# An antibody Fv on the strands and loops of FeoA

The surface covered by this antibody Fv was a patch of strands and neighbouring loops on FeoA, an iron transport protein from Burkholderiales. Small nonpolar side chains lay there among arginines and histidines.

Target sequence: MNGAAAAAISLDQLPSHQWATVLDVSRPDEAEERELVLRLTEIGFVPGEVVRIVASGVPGREPLAVRLGHTTFALRRHEAALVRVLPGAAGHG

Starting binder: VH: EVKLLESGGGLVQPGGSLKLSCAASGFTFSEDLMNWVRQAPGKGLEWIGEIIPDSSIINYTPSLKDKFIISRDNAKNTLYLQMIKVRSEDTALYYCVRESMDYPGGMSWGQGTLVTVSA VL: QAVVTQESALTTSPGETVTLTCRSSTGAVANLGSLNWVQEKPDHLFTGLIGGTSNRVPGVPARFSGSLIGDKAALTITGAQTEDEAIYFCALFYDTHYVFGGGTKLTVL

Predicted structure:
Amino acid sequence: MNGAAAAAISLDQLPSHQWATVLDVSRPDEAEERELVLRLTEIGFVPGEVVRIVASGVPGREPLAVRLGHTTFALRRHEAALVRVLPGAAGHG
Amino acid sequence: EVKLLESGGGLVQPGGSLKLSCAASGFTFSEDLMNWVRQAPGKGLEWIGEIIPDSSIINYTPSLKDKFIISRDNAKNTLYLQMIKVRSEDTALYYCVRESMDYPGGMSWGQGTLVTVSA
Amino acid sequence: QAVVTQESALTTSPGETVTLTCRSSTGAVANLGSLNWVQEKPDHLFTGLIGGTSNRVPGVPARFSGSLIGDKAALTITGAQTEDEAIYFCALFYDTHYVFGGGTKLTVL
């Protein structure tokens, strides 16, 4: 994806160190994934929040260190894949 | 206003060690991403590394990984750079650089501290 | 071994619009991490100008703007002034580290 306008991607696809704005958390069909979605929402992955991947230890590996607000979370790639984001946050500090 | 003041530079012999400090004020130091950058005489900028607010992640330029240790003391609003077994090519101005952790707000720079490695 | 390439030198005149570019050897800048633009003035005075693609650092004059043009990052000075004569660096983040470009020396005549 290249060009002037960014499109939504899943958080696990966000380049390291780049900011993005949370759009939503995907709504899967299965009950176990619904519980995971609720947990992600409860810890703060809600529309409008700014996120950033700050490390993975080794490129492409788990867990991802994800900054959200003032807290850094360790997310597995499957968990991050449920979060939809818009890259290139023009947010506020 | 953001203020960053580096100190601890000076003359050091090859093979020696030196610890640089950066005193920070005018922002919430404990919530921000901190960096070290250097500029050798007549050369461009070389990023050394970064440390996130809780120190759980420290990233370095790969070729510099074994030469430096970055740390921070959030209670003292101070960033540190430990230089290990310095060589003549480590002669440079060393800059403390602040970035917002949560917002692409750009870089705030200190004035630098000069390290000269000479016999 | 990523390389960040900038024009080595550009010349402009007061009142003119000039655009500096920043290219990654690995592909489109939009696919990389953090992007920053930094100004160096004598003697070794470094000032952040732009964070991310286009966010102007507070206090930076509005004539400075950032954007993406194709695969490159761009810094545009609209209505250059003599005080804008400086060296301009971009920095791009590659997985675990920043790489700075070699800097563009802007002359304003």

The strands carried V54, A55 and A65 alongside R52 and R67, while the loops supplied S16, H17 and W19. Numbering is sequential along each chain, and binder residues are labelled heavy-chain or light-chain. All structures and binding effects were predicted from models rather than measured. Each variant was compared with the parent sequence, the best design up to that point.

1. The swap was P to W at heavy-chain position 104, where proline had rested against target W19. Predicted binding decreased. The tryptophan lay against target H92 instead, and neighbouring backbone hydrogen bonds to target R52 and W19 disappeared. Trading a rigid proline for a bulky ring probably unsettled the loop.

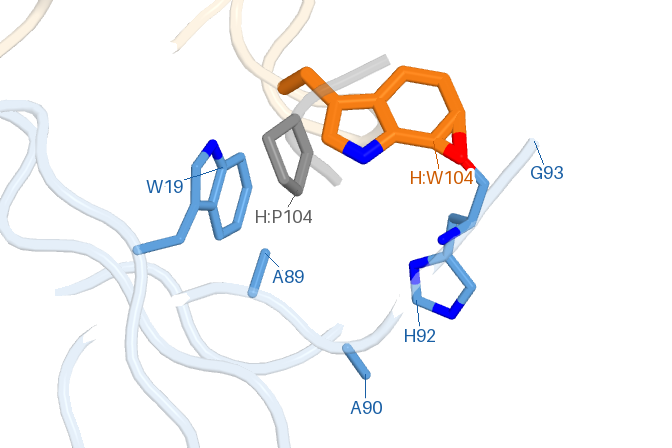
Heavy-chain P to W at position 104 near target W19 and H92, with the old side chain gray, the new one orange and target residues blue. Dashes in these pictures mark polar contacts in a single prediction; the text goes by what most predictions agree on, which may be fewer bonds.

2. The swap was F to W at light-chain position 93, which had packed against target H17. The complex was predicted to form about as readily. Tryptophan kept that contact, though the salt bridge from heavy-chain D102 to target R67 was lost. The larger ring apparently offered no net advantage, and the parent sequence stayed.

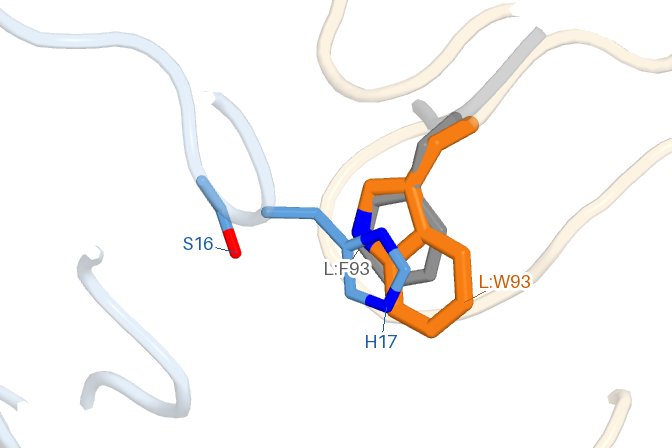
Light-chain F to W at position 93, beside target S16 and H17.

3. This variant combined E to H at heavy-chain position 50 with S to D at light-chain position 34. Both old residues had hydrogen-bonded to target H17, and the serine also to R52. Together the swaps raised predicted affinity, and both were carried forward. In a shifted pose, the histidine only grazed target V54 and A55, while the aspartate lay against H17 and formed a salt bridge with R52. That charge pairing plausibly helped, but neither swap was tested alone.

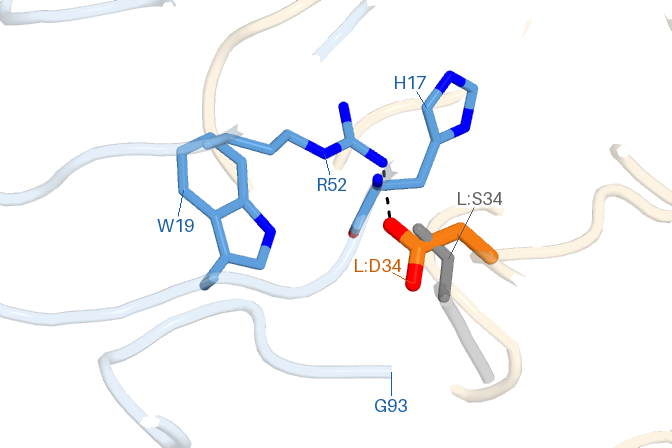
Light-chain S to D at position 34, with target H17, W19 and R52.

4. The swap was M to Q at heavy-chain position 101, which had leaned on target V54 and R67. Computed binding increased, making this the parent sequence. Glutamine kept both contacts and added a hydrogen bond to target R52. It probably preserved methionine's reach while offering arginine a good acceptor.

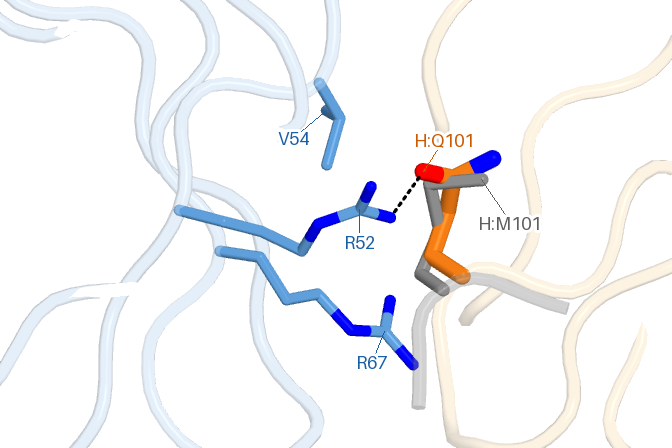
Heavy-chain M to Q at position 101, among target R52, V54 and R67.

5. The swap was I to L at heavy-chain position 52, by now seated against target A65. The modelled complex formed far less readily. Leucine still touched A65, so the contacts did not explain the drop. Isoleucine's branching close to the backbone may have mattered.

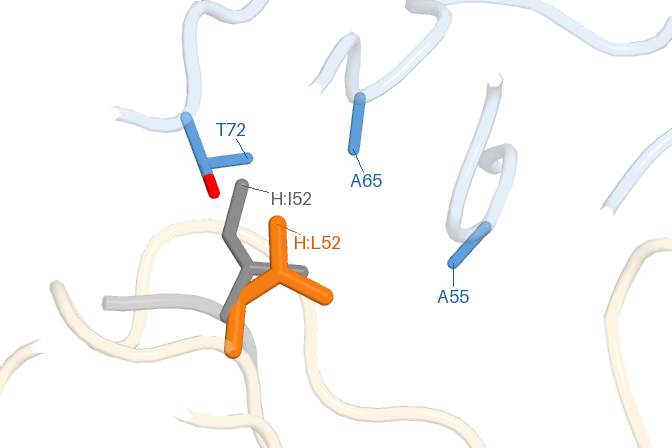
Heavy-chain I to L at position 52, near target A55, A65 and T72.

6. Next came I to Q at heavy-chain position 52, replacing the same contact with target A65. This lowered predicted affinity sharply. Glutamine hydrogen-bonded to the backbone of target V54, but the pose moved, separating heavy-chain L33 from V54 and heavy-chain P53 from target T72. Together with the leucine result, this suggested a need for isoleucine's particular shape.

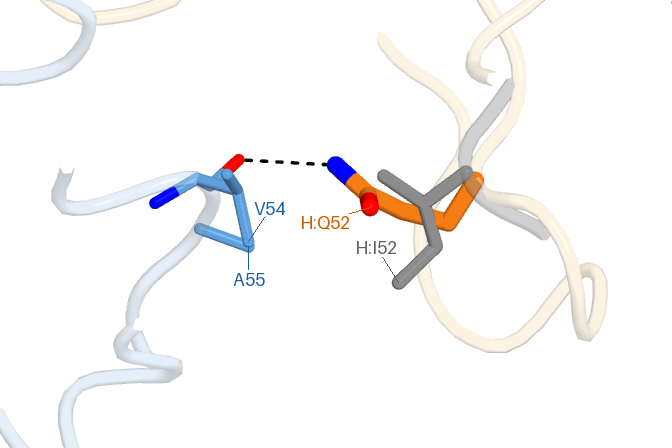
Heavy-chain I to Q at position 52 near target V54 and A55, with the old binder laid onto the new pose.

7. The swap was G to T at light-chain position 33, which had only brushed target S16 and H17. Predicted binding went down. Threonine touched target P15 and hydrogen-bonded to the S16 backbone, while light-chain D34 traded its backbone hydrogen bond to target H17 for a side-chain one. Glycine's flexibility may have been worth more than the added contacts.

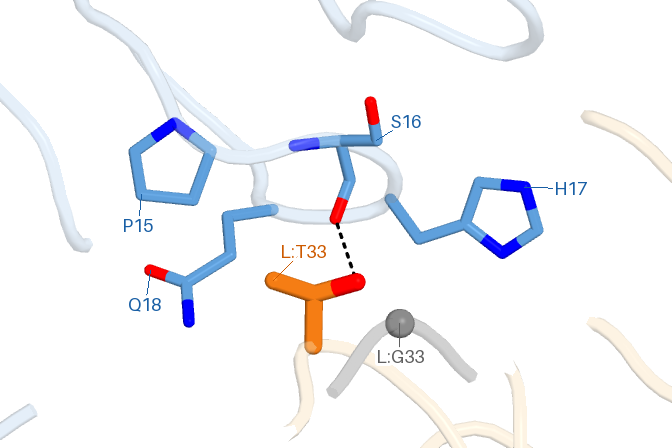
Light-chain G to T at position 33, beside target P15, S16, H17 and Q18.

8. The swap was L to A at light-chain position 35, which had no lasting contact with the target. The complex was predicted to form more readily, and this variant became the parent sequence. Alanine made no steady contact either, but light-chain T96 settled against target S56. The benefit was presumably indirect, perhaps through how the loops sat.

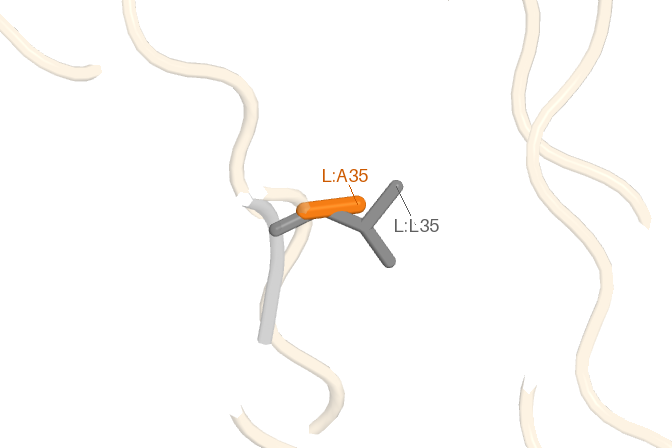
Light-chain L to A at position 35, with no target residue close enough to draw.

9. The swap was I to P at heavy-chain position 57, which had covered target P63 and A65. It cut predicted affinity substantially. Proline met target A55 in a shifted pose, and heavy-chain I52 also lost its hold on A65. The short, constrained ring probably broke up the nonpolar patch shared by the two isoleucines.

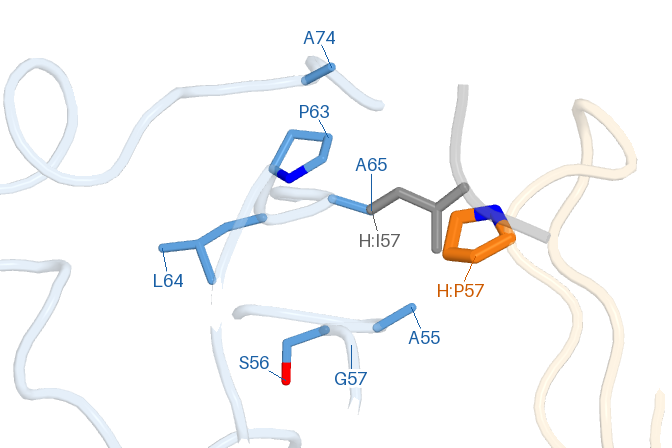
Heavy-chain I to P at position 57, with target A55, S56, P63 and A65.

10. The swap was H to W at heavy-chain position 50, which had scarcely reached target A55. Computed binding showed a large decrease. Tryptophan pressed against target A55 and S56, while heavy-chain E31 lost target H70 and heavy-chain Y103 lost target G93. Its bulk may have pried other parts of the interface apart.

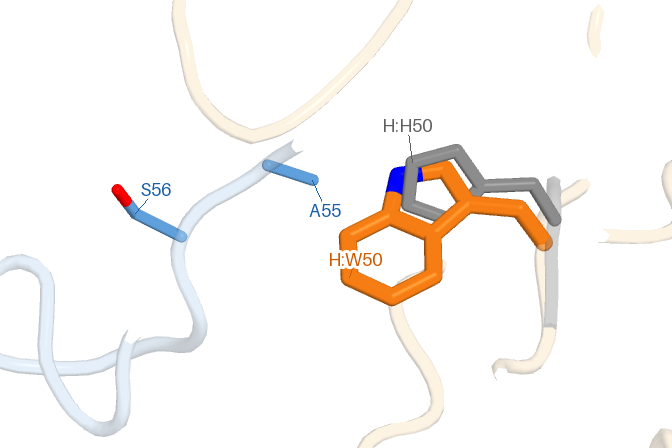
Heavy-chain H to W at position 50, beside target A55 and S56.

11. This variant paired D to E at light-chain position 34 with F to P at light-chain position 93. The aspartate had engaged target H17 and R52, and the phenylalanine had covered S16, H17 and A55. The modelled complex formed much less readily. The pose shifted, glutamate made no salt bridge, and proline retained only H17. Either the longer acid or the missing aromatic ring could have been responsible.

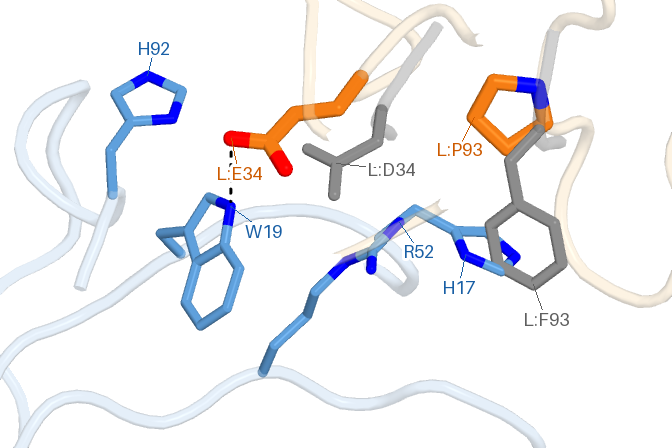
Light-chain D to E at position 34 and F to P at position 93 near target H17, W19 and R52, with the old binder laid onto the new pose.

12. The swaps were L to D at heavy-chain position 33 and D to S at light-chain position 34. The leucine had packed against target V54, and the aspartate had held H17 and R52. The pair lowered predicted affinity. In a changed pose, the new aspartate took over the R52 salt bridge, while serine made only a backbone hydrogen bond to H17. Relocating the charge apparently did not repay the lost packing, though the two effects could not be separated.

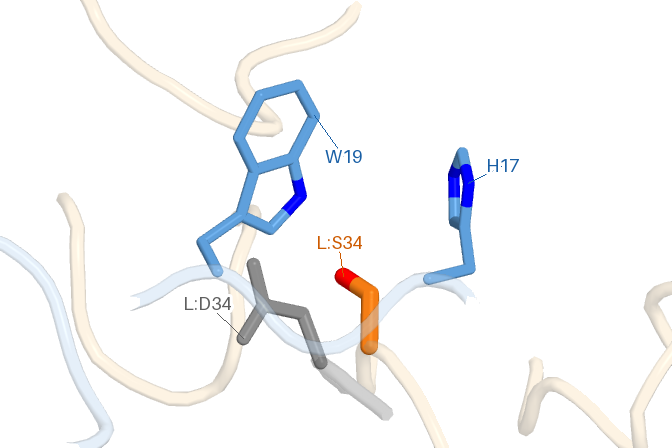
Light-chain D to S at position 34 near target H17 and W19, with the old binder laid onto the new pose.

13. The swap was D to R at heavy-chain position 32, which had sat just within reach of target R67. Predicted binding fell steeply. The new arginine brought positive charge close to R67, and heavy-chain Q101 lost its contact with that residue. Repulsion was the likely cause.

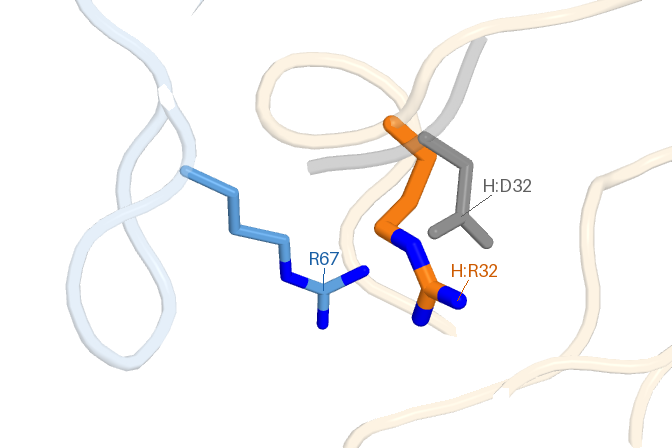
Heavy-chain D to R at position 32, next to target R67.

14. The swap was H to M at heavy-chain position 50, where histidine had made only glancing contact with target A55. The complex was expected to form about as readily, so histidine stayed. Methionine also just skimmed A55. Given the tryptophan result, size seemed to matter more here than polarity.

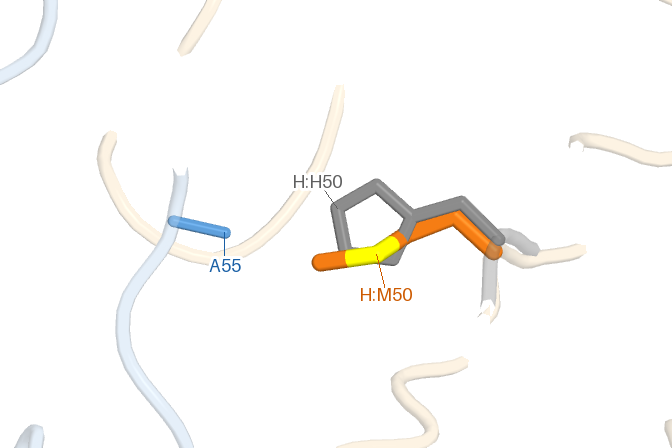
Heavy-chain H to M at position 50, near target A55.

15. The swap was T to W at light-chain position 96, which had rested on target S56 and V58. It greatly reduced predicted affinity. Tryptophan spread across target S16, I53 through S56, and L64, but the pose shifted. Light-chain D34 lost its backbone hydrogen bond to target H17, and light-chain F93 left target A55. The ring probably made room for itself at its neighbours' expense.

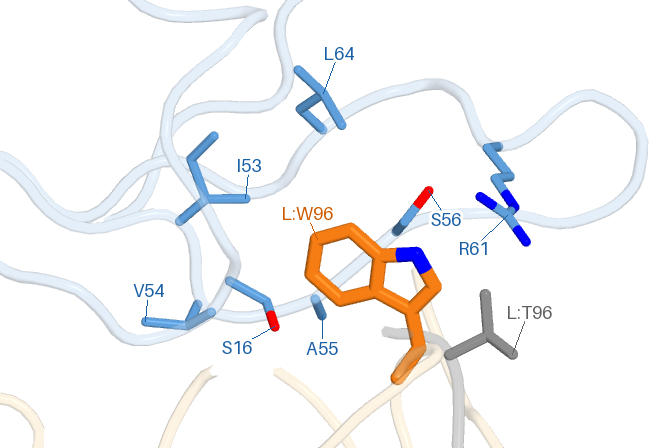
Light-chain T to W at position 96, among target S16, V54, A55, S56 and L64.

The best design was variant 8, with a confidently modelled interface and far better predicted binding than the start. It carried heavy-chain E to H at position 50 and M to Q at position 101, plus light-chain S to D at position 34 and L to A at position 35.

Final binder: VH: EVKLLESGGGLVQPGGSLKLSCAASGFTFSEDLMNWVRQAPGKGLEWIGHIIPDSSIINYTPSLKDKFIISRDNAKNTLYLQMIKVRSEDTALYYCVRESQDYPGGMSWGQGTLVTVSA VL: QAVVTQESALTTSPGETVTLTCRSSTGAVANLGDANWVQEKPDHLFTGLIGGTSNRVPGVPARFSGSLIGDKAALTITGAQTEDEAIYFCALFYDTHYVFGGGTKLTVL

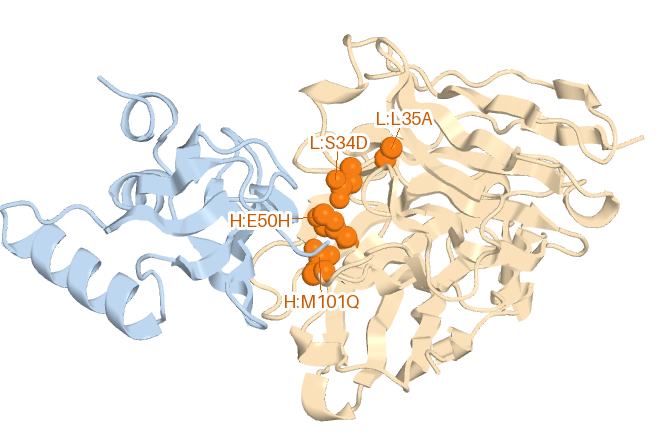
The final complex, with the target pale blue, the binder pale orange and side chains that differ from the start as orange spheres.

For this target, the predictions favored acidic and polar partners for the arginines. Light-chain D34 and heavy-chain Q101 met target R52, heavy-chain D102 met R67, and light-chain D95 met R61. They also favored closely fitted nonpolar side chains over the strands: heavy-chain L33 on target V54, and heavy-chain I52 and I57 on A65, where even leucine was a poor substitute at position 52. An aromatic ring at light-chain position 93 suited target H17. Small residues were preferred at light-chain positions 33, 35 and 96, and a medium-sized one at heavy-chain position 50.

The models argued against positive charge near target R67, proline at heavy-chain position 57, and tryptophan at heavy-chain positions 50 and 104 or light-chain position 96. Extra contacts at a single position repeatedly failed to improve predicted binding when they disturbed those around them.